# Nanobody variants against the Sin1 CRIM domain

The starting design is a 122-residue nanobody (VHH) that sits against several loops and a short helical stretch of its target, the CRIM domain of Sin1, a subunit of target of rapamycin complex 2 in Schizosaccharomyces pombe.

Target sequence: TSALRALLEHKENSSQNGPLAENFATFSGHAESNALRLNIYFPSSESPSKPLFVELRKNVLVSEAIGYILLQYVNQQLVPPIEDEAQNPNYWNLRIVEDDGELDEDFPALDRVGPLSKFGFDAFALVKATPAQIKENQ

Starting nanobody: QVQLVESGGGLVQPGGSLRLSCAASGFKFKYAAMTWVRQAPGKGPEWIADINGSGETYRDDSTKGRFTISRDNAKNTLYLQMTSLKPEDTALYYCTAAVVSRSGAGSLEEYRGPGTQVTVSS

A model of the two together, with the target as the first chain:
Amino acid sequence: TSALRALLEHKENSSQNGPLAENFATFSGHAESNALRLNIYFPSSESPSKPLFVELRKNVLVSEAIGYILLQYVNQQLVPPIEDEAQNPNYWNLRIVEDDGELDEDFPALDRVGPLSKFGFDAFALVKATPAQIKENQ
Amino acid sequence: QVQLVESGGGLVQPGGSLRLSCAASGFKFKYAAMTWVRQAPGKGPEWIADINGSGETYRDDSTKGRFTISRDNAKNTLYLQMTSLKPEDTALYYCTAAVVSRSGAGSLEEYRGPGTQVTVSS
């Protein structure tokens, strides 16, 4: 089972040989007992109310999580496809959501250097950054 | 103003049980990750467990399941249930909160309470 798990993870990661996989696959929480287990909503997708389940290492920063989540969006071939330029974590932010997956207007985009586990939620949304935010995220 | 106030500590015999409480105010409790930490004299702080707003918990295996973190969001209270206590559990126990800064752009501010002493002794 361990060998099969490793093969499946390798196959998934090797199908995406771009910078996302190279830089962010390492943040997977797969097979870790203390992993962050999150539901991620994608308001810009064609299924904004349908979350994607992701597992991240517990100690990830928000910026690291954004990259991993982008990788999962691409690997799962969610629609619409993200254009190459926007396959860059700086083009996206994480936001806190309400129980139904709608953005929680009480909270701004999460601080990218913050440890994700400290925000106290098990669901977030990956949202497009504005041009000004993209500049700030650089 | 953020406040965290622990209670429930005291002197207990080996094998005994205690439930610690951490009463929170000054922030939206259900949106904060909460943590229990202990510190014995002359030693560094030791993380015990944390719990997110929806109740998912993460704990250090070194307590071997003897300690259970929980929260009651309606009462703004965090709990630590301790069982099978041993002399090496003697320490100051305190809670911490990671709170979204009112003046920051989605940044976190961490707060801790003064703690409650647990002493396990015959």

All structures and binding effects here are computed, and would need experiments to confirm them. Numbering is sequential along each chain, with no antibody scheme, and residues belong to the binder unless marked as the target's.

In CDR1, Lys28 forms a salt bridge with target Asp106, Tyr31 rests against target Phe107 and Phe121, and Ala33 meets target Lys118. In CDR2, Asn52 and the Gly53 backbone engage target Gly120. Ser54 hydrogen-bonds to target Asp122, with the like-charged Glu56 nearby, while Asp50 and Tyr58 reach target Lys58. In CDR3, Ala98, Leu108 and Glu110 gather around target Lys118, Val100 lies against target Phe107 and Phe119, and Gly106 and Ser107 meet target Asp111. This design is the current lead at the outset.

## Tyr58Gln

Owing to Tyr58Gln, the complex is predicted to weaken. The tyrosine ring lies against target Asn34, Leu36 and Lys58, whereas glutamine offers only a hydrogen bond to that lysine. Asp50 also loses its salt bridge there. The lost ring contact plausibly contributes, and the change is dropped.

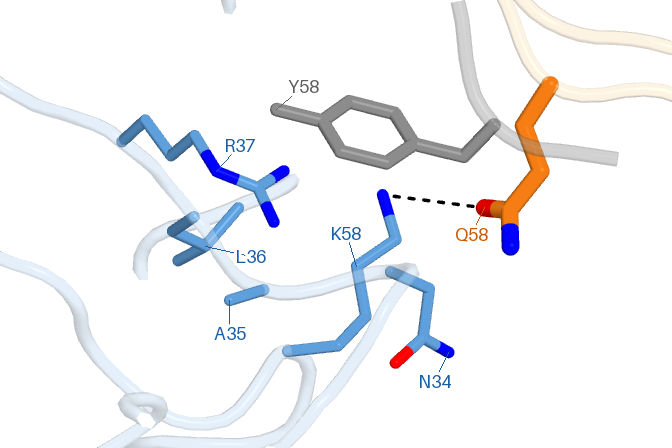
Tyr58Gln near target Asn34, Leu36 and Lys58, with the old side chain gray, the new one orange and target residues blue. In every panel, a dashed line is a polar contact in that particular model; the discussion ignores those that don't recur across predictions.

## Asn52Arg/Ala105Tyr/Gly106Asp

For this binder, Asn52Arg/Ala105Tyr/Gly106Asp is predicted to hinder binding. The mutant cannot be placed reliably on the target, so its contacts are unknown. Larger side chains might crowd target Gly120 or disturb the backbone bond from Gly106 to target Asp111, but no single change can be blamed.

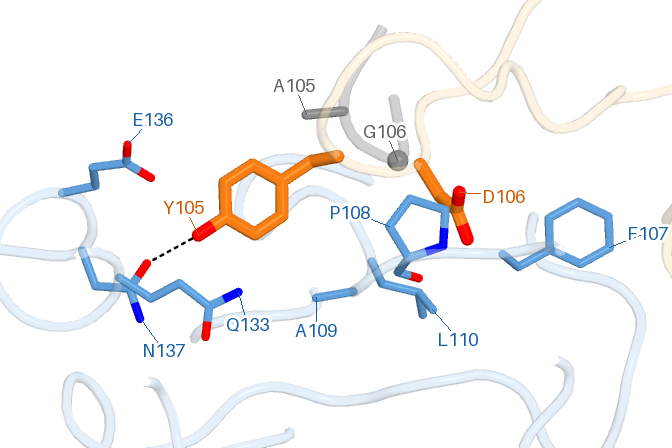
Gly106Asp and Ala105Tyr beside target Phe107, Pro108, Ala109 and Leu110.

## Glu56Ser

Glu56Ser probably leaves the modelled binder holding the target about as tightly. Serine replaces a like-charge approach to target Asp122 with a hydrogen bond, and Asn52 gains a bond to the same residue. This favorable-looking chemistry brings no clear benefit, so the current lead stands.

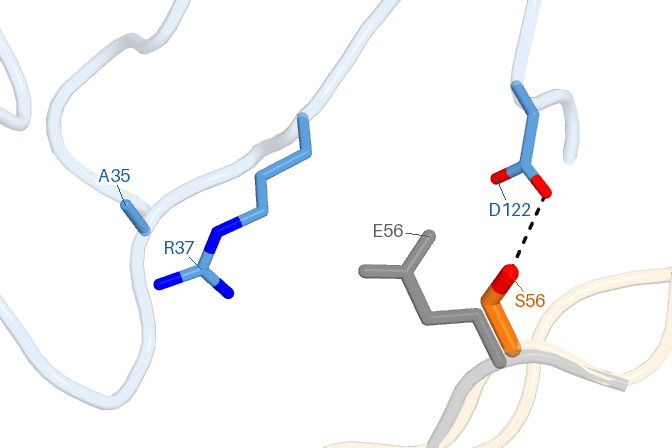
Glu56Ser with target Ala35, Arg37 and Asp122.

## Tyr58Asp

According to the prediction, Tyr58Asp makes the binder slightly worse at holding the target. Aspartate forms a salt bridge with target Lys58, but Asp50 loses its own, and the ring contacts disappear. The new charge pair may explain why aspartate costs less than glutamine. The current lead keeps tyrosine.

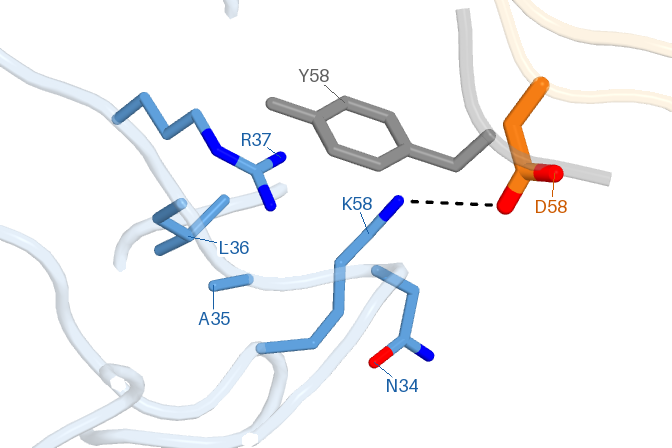
Tyr58Asp beside target Asn34, Leu36 and Lys58.

## Tyr58Asp/Val100Ile/Ala105Thr

The Tyr58Asp/Val100Ile/Ala105Thr mutant is expected to be slightly less able to bind the target. Isoleucine extends the hydrophobic contact from target Phe107 and Phe119 to target Ile96 and Phe121. Asp58 again pairs with target Lys58, Thr105 only grazes the surface, as alanine does, and Glu110 loses its salt bridge to target Lys118. The set fares much like Tyr58Asp alone and is dropped.

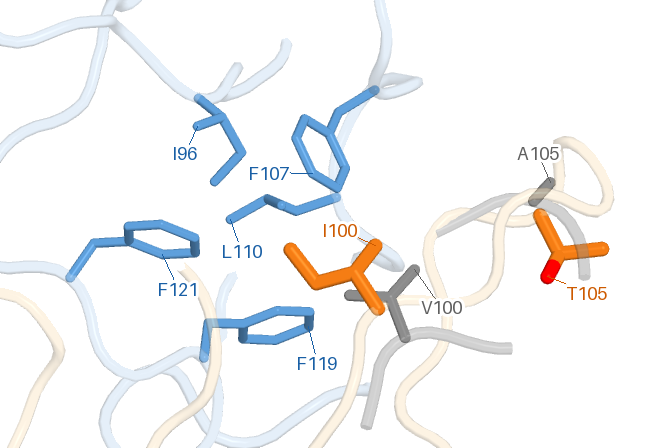
Val100Ile and Ala105Thr with target Ile96, Phe107, Phe119 and Phe121.

## Gly53Ser

Owing to Gly53Ser, the modelled complex weakens. Serine keeps the backbone hydrogen bond to target Gly120 and adds one from its side chain, while the salt bridge from Glu110 to target Lys118 disappears. The local contacts do not explain the loss. Glycine, which stays, may allow a loop shape that serine strains.

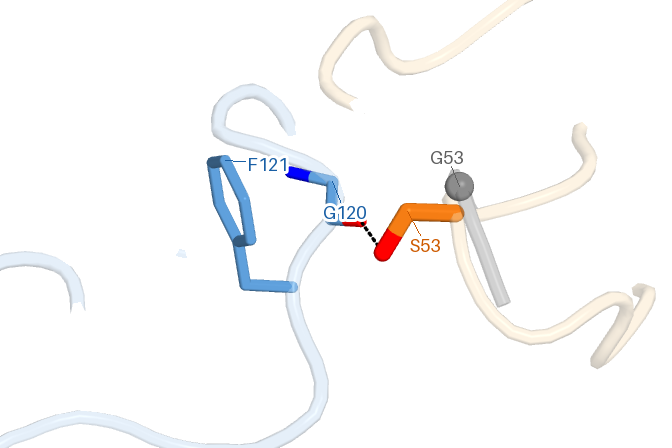
Gly53Ser next to target Gly120 and Phe121.

## Glu56Asp

For this binder, Glu56Asp is computed to be roughly binding-neutral. The shorter side chain still places a negative charge near target Asp122, so the local chemistry changes little. The starting design remains the current lead.

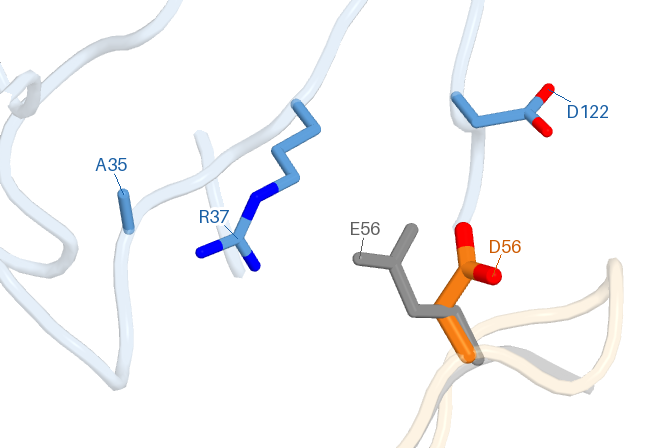
Glu56Asp with target Ala35, Arg37 and Asp122.

## Tyr58Asp/Ala98Leu/Ala105Thr

Tyr58Asp/Ala98Leu/Ala105Thr probably leaves the modelled binder gripping the target more tightly. Leu98 brings a larger nonpolar side chain against target Lys118, and Thr105 makes a backbone hydrogen bond with target Asp111. Asp58 has no lasting contact in this pose. Lys28 gains a salt bridge to target Asp104, while Asp50 and Glu110 lose theirs.

Ala98Leu is the likeliest contributor, since the other two changes bring no gain alongside Val100Ile, but it is not tested alone. All three are carried forward as the current lead.

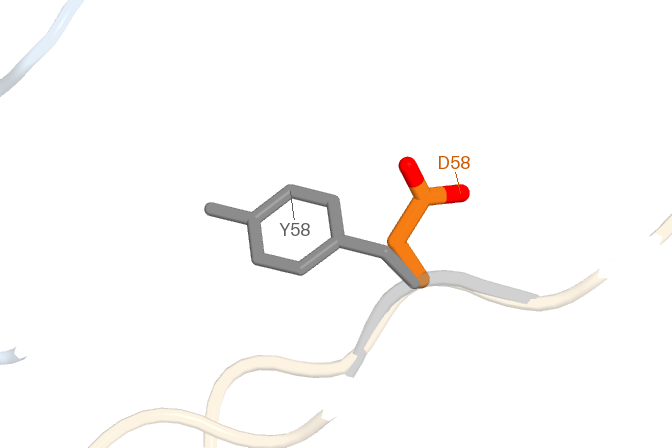
Tyr58Asp, with the old binder laid onto the new pose and no target residue close enough to draw.

## Ala33Leu

According to the prediction, Ala33Leu makes the binder far better at holding the target. In the current lead, alanine only brushes target Lys118 and Gly120, whereas leucine settles against the lysine. A lysine has a long hydrocarbon stem beneath its charge, and leucine probably fills space beside it. This single change joins the current lead.

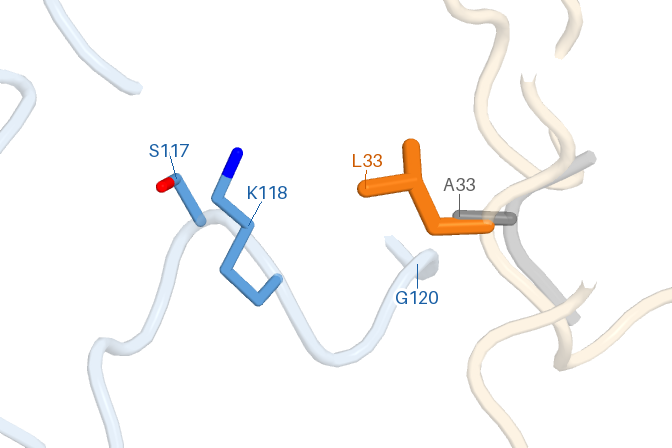
Ala33Leu beside target Ser117, Lys118 and Gly120.

## Glu56Asn

The Glu56Asn mutant is expected to be slightly better able to bind the target. Glu56 has no stable partner in the current lead, while the neutral amide hydrogen-bonds to target Asp122. Serine makes such a bond without benefit in the starting design, so the small gain may depend on geometry or on the intervening changes. Asn56 is carried forward.

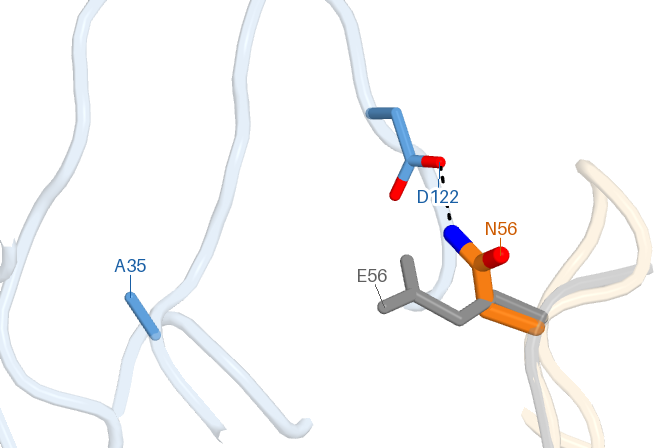
Glu56Asn with target Ala35 and Asp122.

## Thr105Ser

With Thr105Ser, the complex is predicted to stay about as stable as before. Serine loses the backbone bond to target Asp111 and only skims that loop, while Lys30 gains a salt bridge to target Glu98. The lost bond appears either minor or compensated. The current lead keeps threonine.

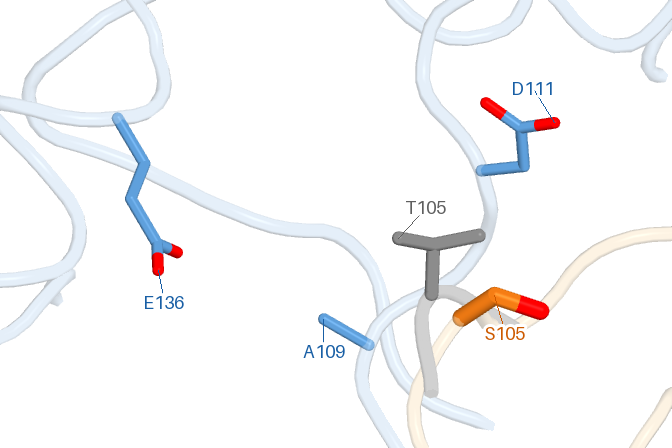
Thr105Ser near target Ala109, Asp111 and Glu136.

## Ser54Arg/Val100Phe/Leu108Asn

For this binder, Ser54Arg/Val100Phe/Leu108Asn is predicted to hinder binding severely. Arg54 still touches target Asp122 but lacks serine's hydrogen bond. Phe100 reaches more of the hydrophobic patch, yet Lys28 loses its salt bridges to target Asp104 and Asp106. Asn108 trades nonpolar contact with target Lys118 for a hydrogen bond to its backbone. Crowding by the ring or loss of the leucine could be responsible, but the effects cannot be separated, and none of the changes is kept.

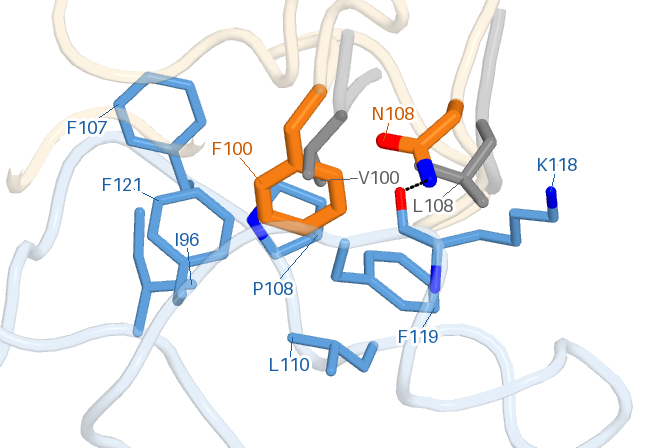
Val100Phe and Leu108Asn among target Ile96, Phe107, Lys118, Phe119 and Phe121.

## Arg102Met

Arg102Met probably leaves predicted binding about as tight. Methionine lies against target Asp106 and Phe107 just as arginine does, which suggests that the positive charge adds little here. The current lead is unchanged.

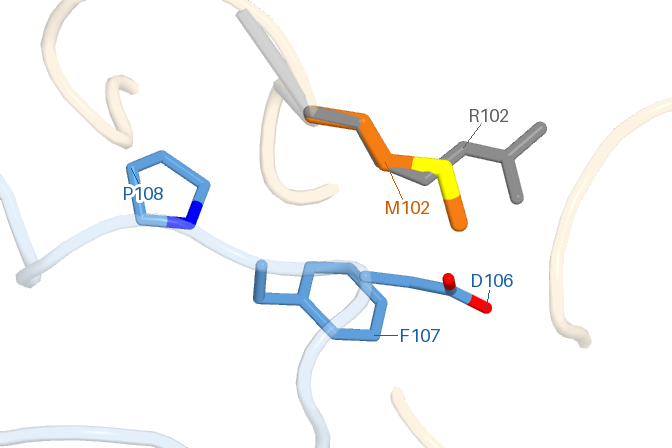
Arg102Met beside target Asp106, Phe107 and Pro108.

## Arg102Phe

According to the prediction, Arg102Phe makes the binder neither clearly better nor worse at holding the target. The ring keeps the contacts with target Asp106 and Phe107, although Tyr31 and Ser54 each lose a hydrogen bond. The position seems to accept varied large side chains, and arginine stays.

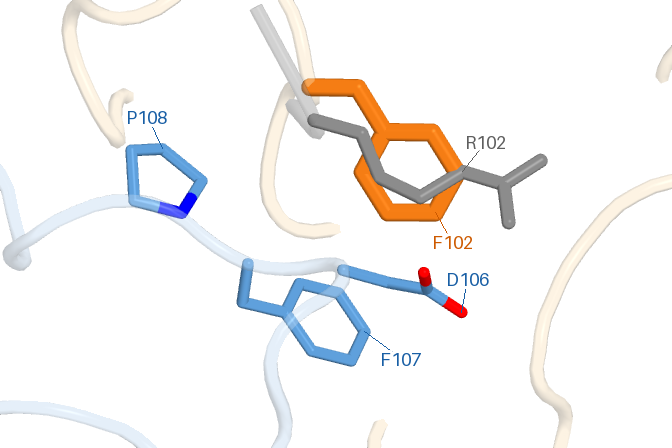
Arg102Phe beside target Asp106, Phe107 and Pro108.

## Asn56Lys/Leu98Asp/Glu109Thr

The Asn56Lys/Leu98Asp/Glu109Thr mutant is expected to be about as able to bind as the current lead. Lys56 forms a salt bridge with target Asp122, Asp98 still touches target Lys118, and position 109 has no persistent contact either way. Gains and losses may cancel, or an acid may suit the neighboring lysine. Leucine is evidently not essential at position 98 in this combination, which is not adopted.

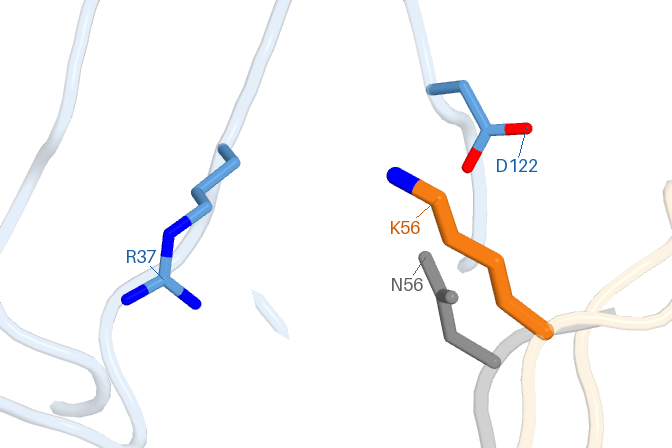
Asn56Lys with target Arg37 and Asp122.

## Tyr31Lys

With Tyr31Lys, the computed complex holds about as well as before. Tyrosine's contacts with target Ile96 and Val97 disappear, but lysine still lies along target Phe107 and Phe121 and forms salt bridges with target Glu98 and Asp104. Charge pairing plausibly offsets the lost ring. The current lead retains tyrosine.

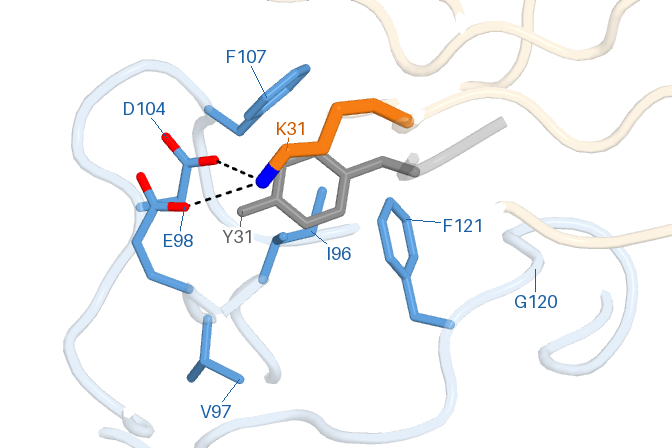
Tyr31Lys among target Glu98, Asp104, Phe107 and Phe121.

## Lys30Asn/Ala32Gln/Arg102Ser

For this binder, Lys30Asn/Ala32Gln/Arg102Ser greatly hinders predicted binding. Asn30 loses the salt bridge to target Asp99, Gln32 only grazes target Phe107, and Ser102 gives up most of arginine's contact. Lys28 and Tyr31 lose contacts too, hinting at a disturbed CDR1. The share of each change is unknown, and the set is dropped.

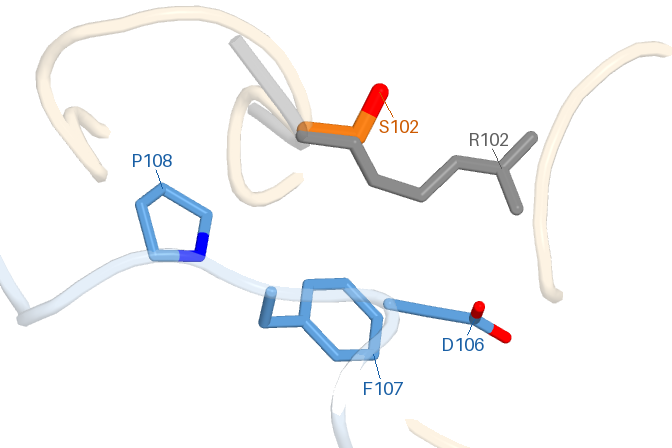
Arg102Ser near target Asp106, Phe107 and Pro108.

## Ala33Leu/Glu56Asn/Tyr58Asp/Ala98Leu/Ala105Thr

The best design of the series carries these five changes. It is predicted to bind far better than the start, with a confidently modelled interface in which Asp58 pairs with target Lys58.

Final nanobody: QVQLVESGGGLVQPGGSLRLSCAASGFKFKYALMTWVRQAPGKGPEWIADINGSGNTDRDDSTKGRFTISRDNAKNTLYLQMTSLKPEDTALYYCTALVVSRSGTGSLEEYRGPGTQVTVSS

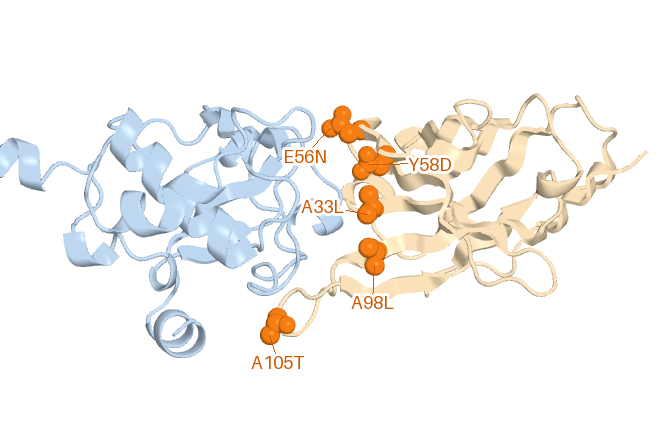
The whole final complex, with the target pale blue, the binder pale orange and side chains that differ from the start as orange spheres.

## What this target wants from a binder

The predictions favor nonpolar contact around target Lys118 and Phe119. Leu33 has the clearest support, with Leu98 and Leu108 alongside it, though position 98 also accepts aspartate in one combination. Val100 and Tyr31 cover the patch around target Ile96 and Phe107, where lysine can stand in for the tyrosine and extra bulk at position 100 shows no benefit in the combinations tried.

Around these contacts, the favored design sets Lys28 and Lys30 against the target's acidic loop, and the neutral hydrogen-bond donors Asn52, Ser54 and Asn56 against target Asp122. Gly53 and Gly106 supply backbone bonds to target Gly120 and Asp111. Position 102 accepts arginine, methionine or phenylalanine.

The predictions argue against serine at position 53, and against replacing Tyr58 with glutamine or aspartate as a lone change. They also disfavor the combination that enlarges positions 52, 105 and 106. The largest losses come from combinations that put a smaller polar residue at position 102 or 108 while also costing CDR1 some of its salt bridges, although no single cause is isolated.